# Designing an antibody Fv against adenylate kinase isoenzyme 6

Target sequence: MKRPNILLTGTPGVGKSTLGKELSTRTGLSYVNVGELAQEGQLYDGYDEEYQCPILDEDRVVDELDEKMEEGGVIVDYHGCDLFPERWFHIVFVLRTDNTQLYTRLESRGYTGKKLHDNVQCEIFQTIYEEAMEAYREEIVHQLPNNTPEELEQNLEQITQWTEQWIKDHN

Starting Fv, numbered sequentially along each chain: VH: QVQLVQSGAEVKKPGASVKVSCKASGYLLRFALIHWVRQAPGQGLEWMGYIMLHYRHAKYNEKFKGKATMTSDTSASTAYMELSSLRSDDTAVYYCARSLRTRRALDYWGQGTTVTVSS VL: DIVMTQSPSTLSASVGDRVTITCKASQSIRLYLAWYQQKPGKAPKLLISDASKLQSGVPSRFSGSGSGTEFTLTISSLQPDDFATYFCQQTKSTPWTFGQGTKLEIK

Modelled complex:
């Protein structure tokens, strides 16, 4: 049975992992957190001195996921969108969160100083959404507000319905 | 529309160095990679490496480590490749070319820069 | 390094002919293969990415197929503009190696 591949992206703090895990439960699609995958496999090539974090080794990340993505039925959770082969995804969701809520959430997660301000600024300027629109066909890129439990539930329902319809259309 | 415009032809003596530039115009994507490809006279294409213009992270074909140095000037949207300790077998056309990380192919190419090394 | 081997090295054909160029990889590259056309004195031009995806603006008479280790470029009906040298390139892992090229000549 063919099943779709979904990219969940957005700035840190917009609720990607919460949505992705619950969506996995409802749809039976496999949830993959790229940050966790990279850490577990040490899939890094270099260090970003500005943000003091490792740089992903894109060849190794792609090698790690290529077979699973070809089989289909994967939800990929990542704070970027430009790392992955375009052909992997049938739909791309960019989660959005109001600036004030994002600030509060990131602060409570321990973000401070430049890191905190840069991530909030990234969301203000819609940076991830603009990158997604450039990296993928615009007809598969969608923004979803994810500020409240009600919006989360609405997003889950819409994506679940889309997934079910996609499976019907391709099987 | 993306355009890559390279610096002009160079004639050098053995032992010298040369720096080739590749200026991108019409670039909208900050995650683009600028690759360097050489073509010796009458020969095929040889991949040398790439640099990510905005992150200055370079990846080299091992064959060219120590020979080629790739750098960038983000404010000028320009990538550079410097060849050191030139020898006559470094005579070639050197191309810059672009790829996106989401699409692994060289979709736009510069016009090429001929480097001639003669004693 | 992944070695890419093209065949034939030279191909003579007439306008209207159907031609096929083959590219073999020394190990699986899945679908990570590109095809380029190069005319004398000019930079290469991308024709096909991901083994079979036609680049925008490239005529539909060009097509690519294959996966794993064996790939083909097909021109269904040659036009005068198609006489050139063709290169394949694997883009699965660095170094992104090219095949040695196939020169397509007028018969």
């Amino acid at each position: 049975m063919k099943r779709p591949n979904i990219l969940l992206t957005g700035t840190p703090g917009v609720g990607k992992s919460t949505l992705g895990k619950e969506l996995s439960t409802r749809t039976g699609l496999s949830y993959v957190n790229v940050g966790e995958l990279a850490q577990e496999g040490q899939l890094y090539d270099g260090y970003d001195e500005e943000y003091q974090c490792p740089i992903l080794d894109e060849d190794r990340v792609v090698d790690e996921l290529d077979e699973k993505m070809e089989e289909g039925g994967v939800i990929v959770d990542y704070h970027g969108c430009d790392l992955f082969p375009e052909r992997w995804f049938h739909i791309v969701f960019v989660l959005r969160t109001d600036n004030t809520q994002l600030y509060t959430r990131l602060e409570s997660r321990g973000y401070t100083g430049k890191k905190l301000h840069d991530n909030v600024q990234c969301e203000i300027f819609q940076t991830i959404y603009e990158e997604a629109m450039e990296a993928y066909r615009e007809e598969i890129v969608h923004q979803l507000p994810n500020n409240t439990p009600e919006e989360l539930e609405q997003n889950l329902e819409q994506i679940t319905q889309w997934t079910e319809q996609w499976i019907k259309d391709h099987n | 529309q993306v355009q890559l415009v390279q610096s002009g032809a160079e004639v050098k003596k053995p032992g010298a160095s040369v720096k080739v530039s590749c200026k991108a115009s019409g670039y909208l994507l900050r995650f683009a990679l600028i690759h360097w490809v050489r073509q010796a006279p009458g020969q095929g294409l040889e991949w040398m490496g790439y640099i990510m213009l905005h992150y200055r992270h370079a990846k080299y074909n091992e064959k060219f480590k120590g020979k080629a140095t790739m750098t960038s000037d983000t404010s000028a949207s320009t990538a550079y490749m410097e060849l050191s300790s030139l020898r006559s077998d470094d005579t070639a056309v050197y191309y810059c070319a672009r790829s996106l990380r989401t699409r692994r192919a060289l979709d736009y190419w510069g016009q090429g820069t001929t480097v001639t090394v003669s004693s | 390094d992944i070695v890419m081997t093209q065949s034939p090295s030279t191909l003579s054909a007439s306008v209207g002919d159907r031609v096929t160029i083959t590219c073999k990889a020394s190990q699986s590259i899945r679908l990570y293969l590109a095809w380029y056309q190069q005319k004398p004195g000019k930079a290469p031009k991308l024709l096909i990415s991901d083994a079979s995806k036609l680049q925008s603006g490239v005529p539909s008479r060009f097509s690519g197929s294959g996966s794993g280790t064996e790939f083909t470029l097909t021109i269904s009906s040659l036009q005068p503009d198609d006489f050139a040298t063709y290169f394949c390139q694997q883009t699965k892992s660095t170094p992104w190696t090219f095949g040695q090229g196939t020169k397509l000549e007028i018969k």

All structures and binding changes here are computed predictions, with nothing measured at the bench.

## Variant 1: VL Y32W

VL Y32, in CDR-L1, rests against target D66, P85 and R87, hydrogen bonding to D66 and R87. The prediction flags Y32W as probably looser than the starting Fv, which remains the working design.

Tryptophan reaches target V62 and keeps the D66 hydrogen bond but loses the one to R87. The extra packing apparently fails to repay this and other losses in VH.

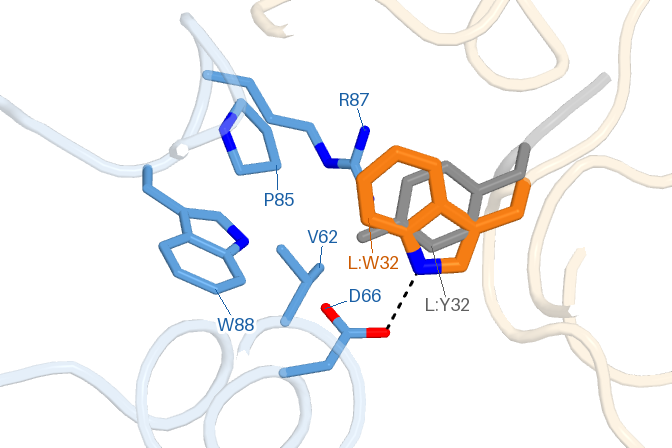
VL Y32W, with the old side chain gray, the new one orange, and target residues including V62, D66, P85 and R87 blue. In every panel, a dashed line is a polar contact in that particular model; only those that persist from model to model count as bonds in the text.

## Variant 2: VL K92E

VL K92, in CDR-L3, forms a salt bridge with target D63. What K92E does, basically, is sharply reduce predicted binding, so lysine stays.

No reliable bound structure emerges. Reversing the charge probably turns attraction into repulsion beside an acidic helix.

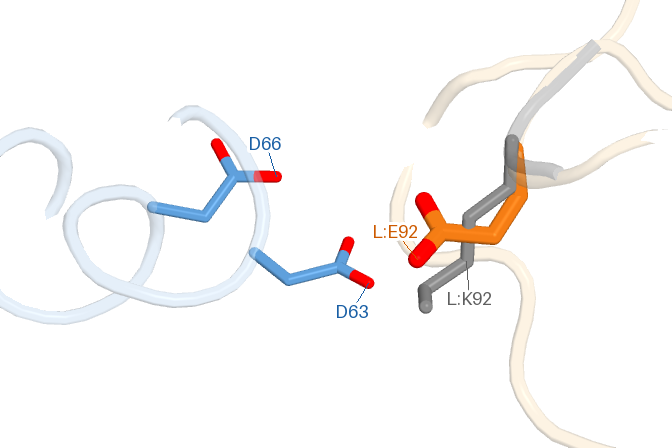
VL K92E, overlaid on the earlier pose, near target D63 and D66.

## Variant 3: VH T102N + VL Y32W + VL T94K

VH T102, in CDR-H3, touches target D82 and F84 and shares a backbone hydrogen bond with E86. VL Y32 sits against target D66, P85 and R87, while VL T94, in CDR-L3, only grazes target D59. If these swaps are applied, binding is expected to go up. This becomes the working design.

VH N102 bonds backbone to backbone with target D82 and contacts L83 and F84. VL W32 again reaches target V62, and VL K94 gains a salt bridge to target D59. Since Y32W alone was unfavorable, the benefit plausibly comes from the other swaps or the combination, but none can be credited individually.

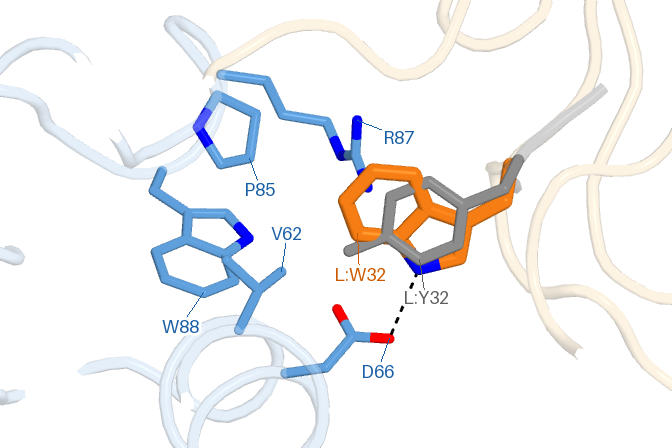
VL Y32W among target V62, D66, P85 and R87.

## Variant 4: VH R101H

VH R101, in CDR-H3, lies against target E58 and D82 and forms salt bridges with both. Consider histidine here. Relative to the working design, predicted affinity is greatly lowered, and arginine is kept.

The variant cannot be placed with confidence. Histidine, shorter and mostly neutral, is probably unable to span the two carboxylates.

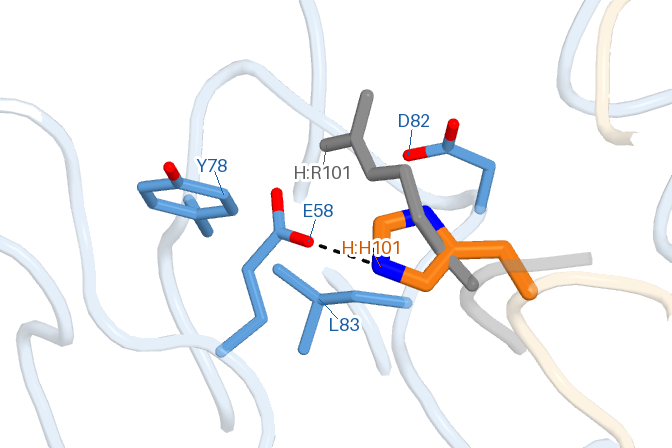
VH R101H with target E58, Y78, D82 and L83.

## Variant 5: VL R30S + VL W32Y + VL K94T

VL R30, in CDR-L1, pairs with target D66, E67 and E70. VL W32 covers target V62, D66, P85 and R87, and VL K94 pairs with target D59. Set this variant against the working design, and the predicted advantage goes to the working design, which stands.

VL Y32 regains its hydrogen bond to target R87, but VL S30 and T94 hardly reach the target. Removing two positive charges from beside an acidic helix is a likely cost, although the swaps are not separated.

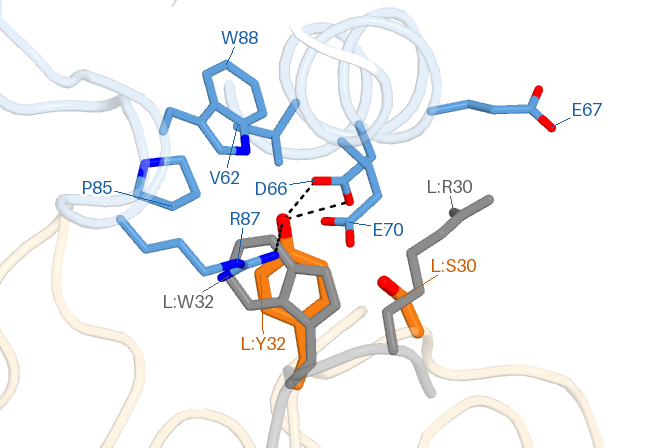
VL W32Y + VL R30S near target V62, D66, E67, E70 and R87.

## Variant 6: VH N102F

VH N102 nestles against the target loop of D82, L83 and F84. It seems from the modelling that N102F is unfavorable to binding, so asparagine remains.

Phenylalanine keeps the backbone bond to target D82 but trades L83 for A135, and VH R101 stops packing against target E58. The bulky ring may alter how CDR-H3 sits.

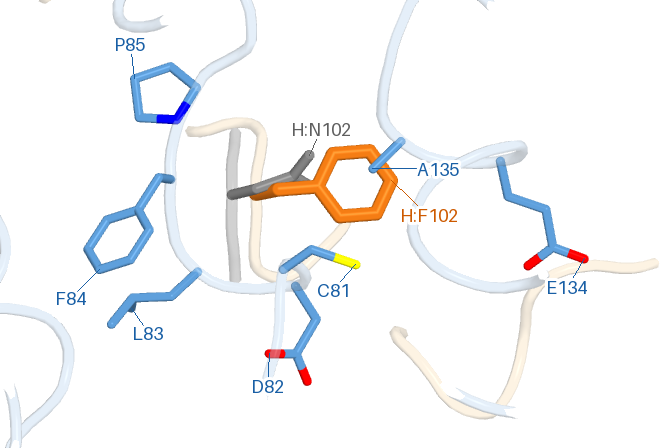
VH N102F beside target D82, L83, F84 and A135.

## Variant 7: VL L31N

VL L31, in CDR-L1, leans on target R87. L31N is flagged by the prediction as probably looser than the working design, and is dropped.

Asparagine hydrogen bonds to target R87, while VH R101 and N102 lose some packing. A new hydrogen bond need not be a gain: polar groups must shed water to form it, and leucine's nonpolar contact may be worth more.

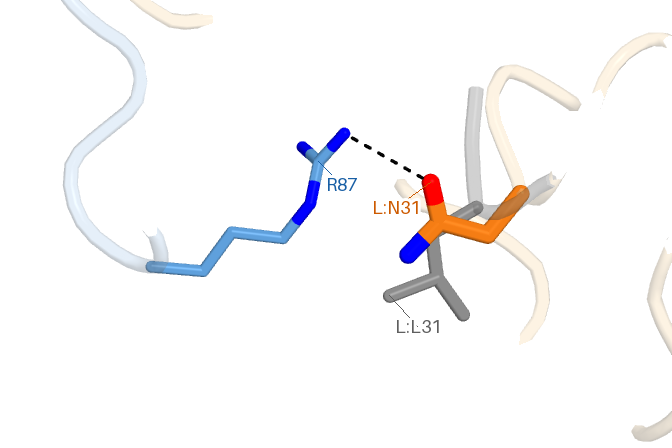
VL L31N next to target R87.

## Variant 8: VL D50T

VL D50, in CDR-L2, makes a salt bridge with target R87. What D50T does is cut predicted binding severely, so aspartate is retained.

There is no trustworthy structure to inspect. Target R87 is a positive spot on a largely acidic surface, and it probably needs a countercharge that threonine cannot supply.

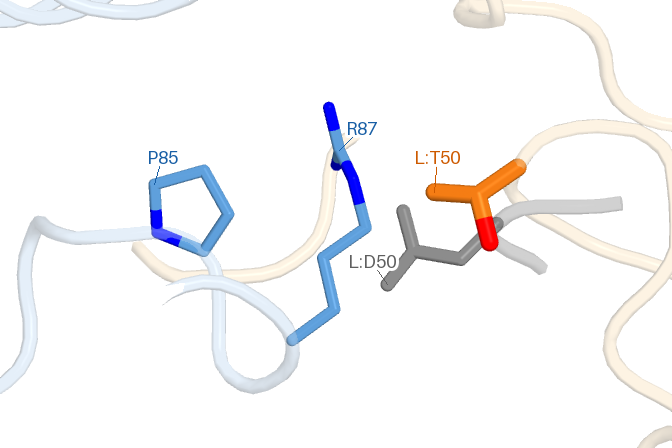
VL D50T with target P85 and R87.

## Variant 9: VL W96Y

VL W96, in CDR-L3, only brushes target D59. If W96Y is applied, binding is predicted to rise, and the swap joins the working design.

Tyrosine packs against target D59 and hydrogen bonds to it, suggesting that its hydroxyl is well placed for the carboxylate. The Fv also shifts: VH L29 and F31 gain packing, while VH Y50 and H57 lose their bonds to target D59 and D45, respectively. The benefit may therefore be partly indirect.

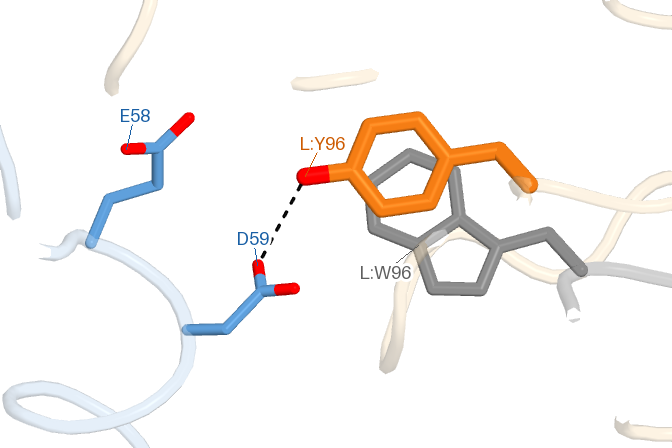
VL W96Y beside target E58 and D59.

## Variant 10: VH L100V + VH R101Q + VL R30F

VH L100, in CDR-H3, has no consistent target contact. VH R101 bridges target E58 and D82 and bonds to the L56 backbone, while VL R30 touches target D66 and E67 and pairs with E70. Consider the three swaps together: computed affinity falls far below that of the working design, and none is kept.

The binding mode becomes uncertain. Losing two arginines that face acids is the likely cause, consistent with variants 4 and 5, though each swap's share is unknown.

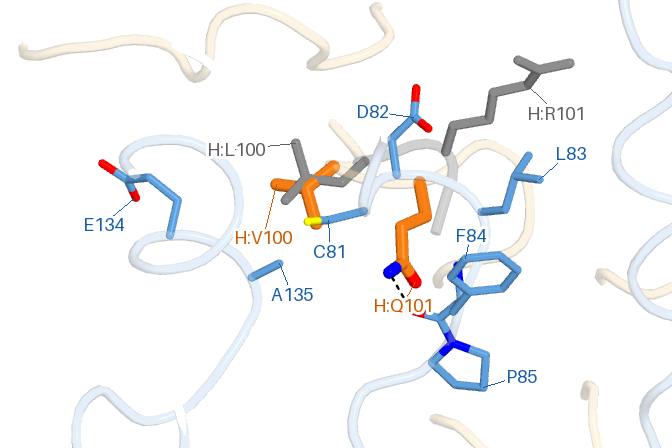
VH R101Q + VH L100V near target D82, L83, F84, E134 and A135.

## Variant 11: VH K59H

VH K59, in CDR-H2, lies against target D45 in a salt bridge. In K59H versus the working design, the predicted advantage goes to the variant, which is carried forward.

Histidine hydrogen bonds to target D45. Elsewhere, VH F31 reaches target A135 and VL K94 adds a salt bridge to target D57. The shorter side chain may let the Fv settle more favorably while preserving a polar contact.

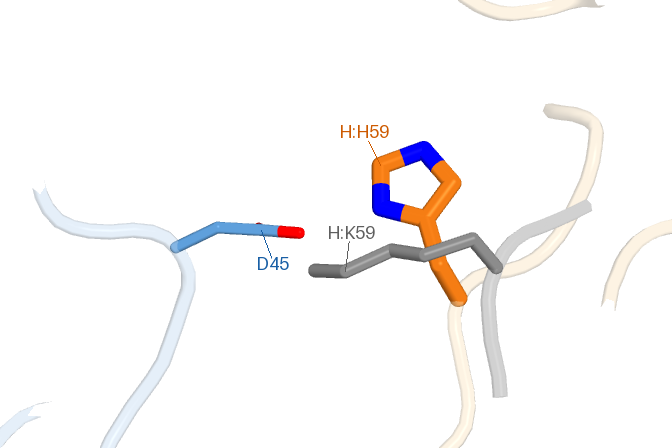
VH K59H next to target D45.

## Variant 12: VH A32Y

VH A32, in CDR-H1, makes no lasting contact with the target. It seems that A32Y, placed in the working design, is strongly unfavorable to predicted binding. Alanine stays.

Tyrosine finds no target partner either, and VH L29, F31 and Y50 lose contacts with target E134, A135 and E58, respectively. The large ring probably displaces the surrounding loops.

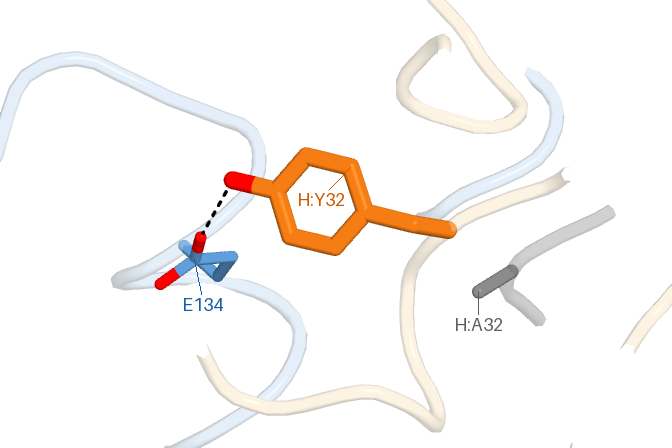
VH A32Y with target E134.

## Variant 13: VH Y55R

VH Y55, in CDR-H2, lightly touches target D48. The prediction flags Y55R as probably much looser than the working design, so tyrosine is kept.

Arginine merely skims target I55 and forms no salt bridge. VH R103 gains one with target E86, but VH F31, Y50 and H57 lose contacts. Its own target contacts do not explain why the tyrosine matters so much; it may support the loop's shape.

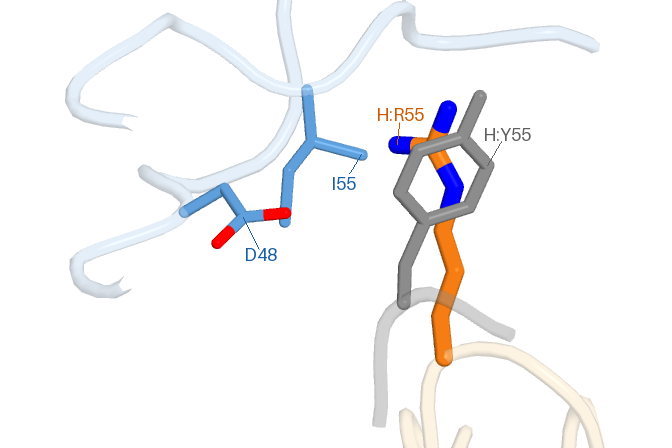
VH Y55R near target D48 and I55.

## Variant 14: VH M52I + VH H59K + VL S93T

In CDR-H2, VH M52 grazes target I55 and VH H59 hydrogen bonds to target D45. VL S93, in CDR-L3, just reaches target D59 and D63. What this trio does is greatly weaken modelled binding, leaving the working design unchanged.

VH K59 recovers its salt bridge to target D45, but VH I52 and VL T93 lack stable contacts. The Fv shifts, and CDR-H1 loses packing against target E134 and A135. Undoing K59H probably contributes, and the two new beta-branched side chains may also disturb their loops.

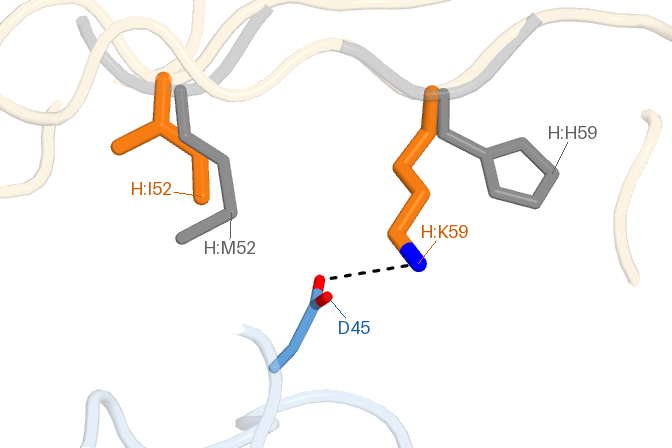
VH H59K + VH M52I near target D45, with the earlier binder overlaid on the new pose.

## The resulting design

The best design is variant 11, which carries VH K59H + VH T102N + VL Y32W + VL T94K + VL W96Y. It is predicted to bind far better than the starting Fv, with a confidently modelled interface.

Its sequence: VH: QVQLVQSGAEVKKPGASVKVSCKASGYLLRFALIHWVRQAPGQGLEWMGYIMLHYRHAHYNEKFKGKATMTSDTSASTAYMELSSLRSDDTAVYYCARSLRNRRALDYWGQGTTVTVSS VL: DIVMTQSPSTLSASVGDRVTITCKASQSIRLWLAWYQQKPGKAPKLLISDASKLQSGVPSRFSGSGSGTEFTLTISSLQPDDFATYFCQQTKSKPYTFGQGTKLEIK

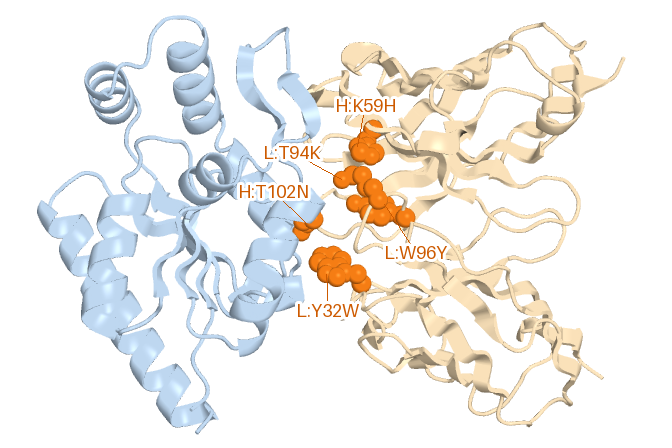
The whole final complex, with the target pale blue, the binder pale orange and side chains that differ from the start as orange spheres.

## What this target wants from a binder

The predictions favor long, positive side chains aimed at particular acids. VH R101 spans target E58 and D82, and VL K92 meets target D63; replacing either is very costly. In the final model, VL R30 pairs with target D66 and E70, VL K94 with target D57, E58 and D59, and VH R104 with target D59. Target R87 instead favors an acid at VL 50 and nonpolar packing from VL 31.

Polar side chains of the right size complete the fit: tyrosine at VL 96 for target D59, histidine at VH 59 for target D45, and asparagine rather than phenylalanine at VH 102. VH L29 and F31 pack along the target helix bearing E131, E134 and A135. VL 32 supplies an aromatic ring, though tryptophan shows no advantage by itself.

The predictions argue against an acid at VL 92, stripping the central charge pairs, and bulk at VH 32. Positive charge without a partner, as at VH 55, is also disfavored, and a residue with little target contact is not necessarily free to change.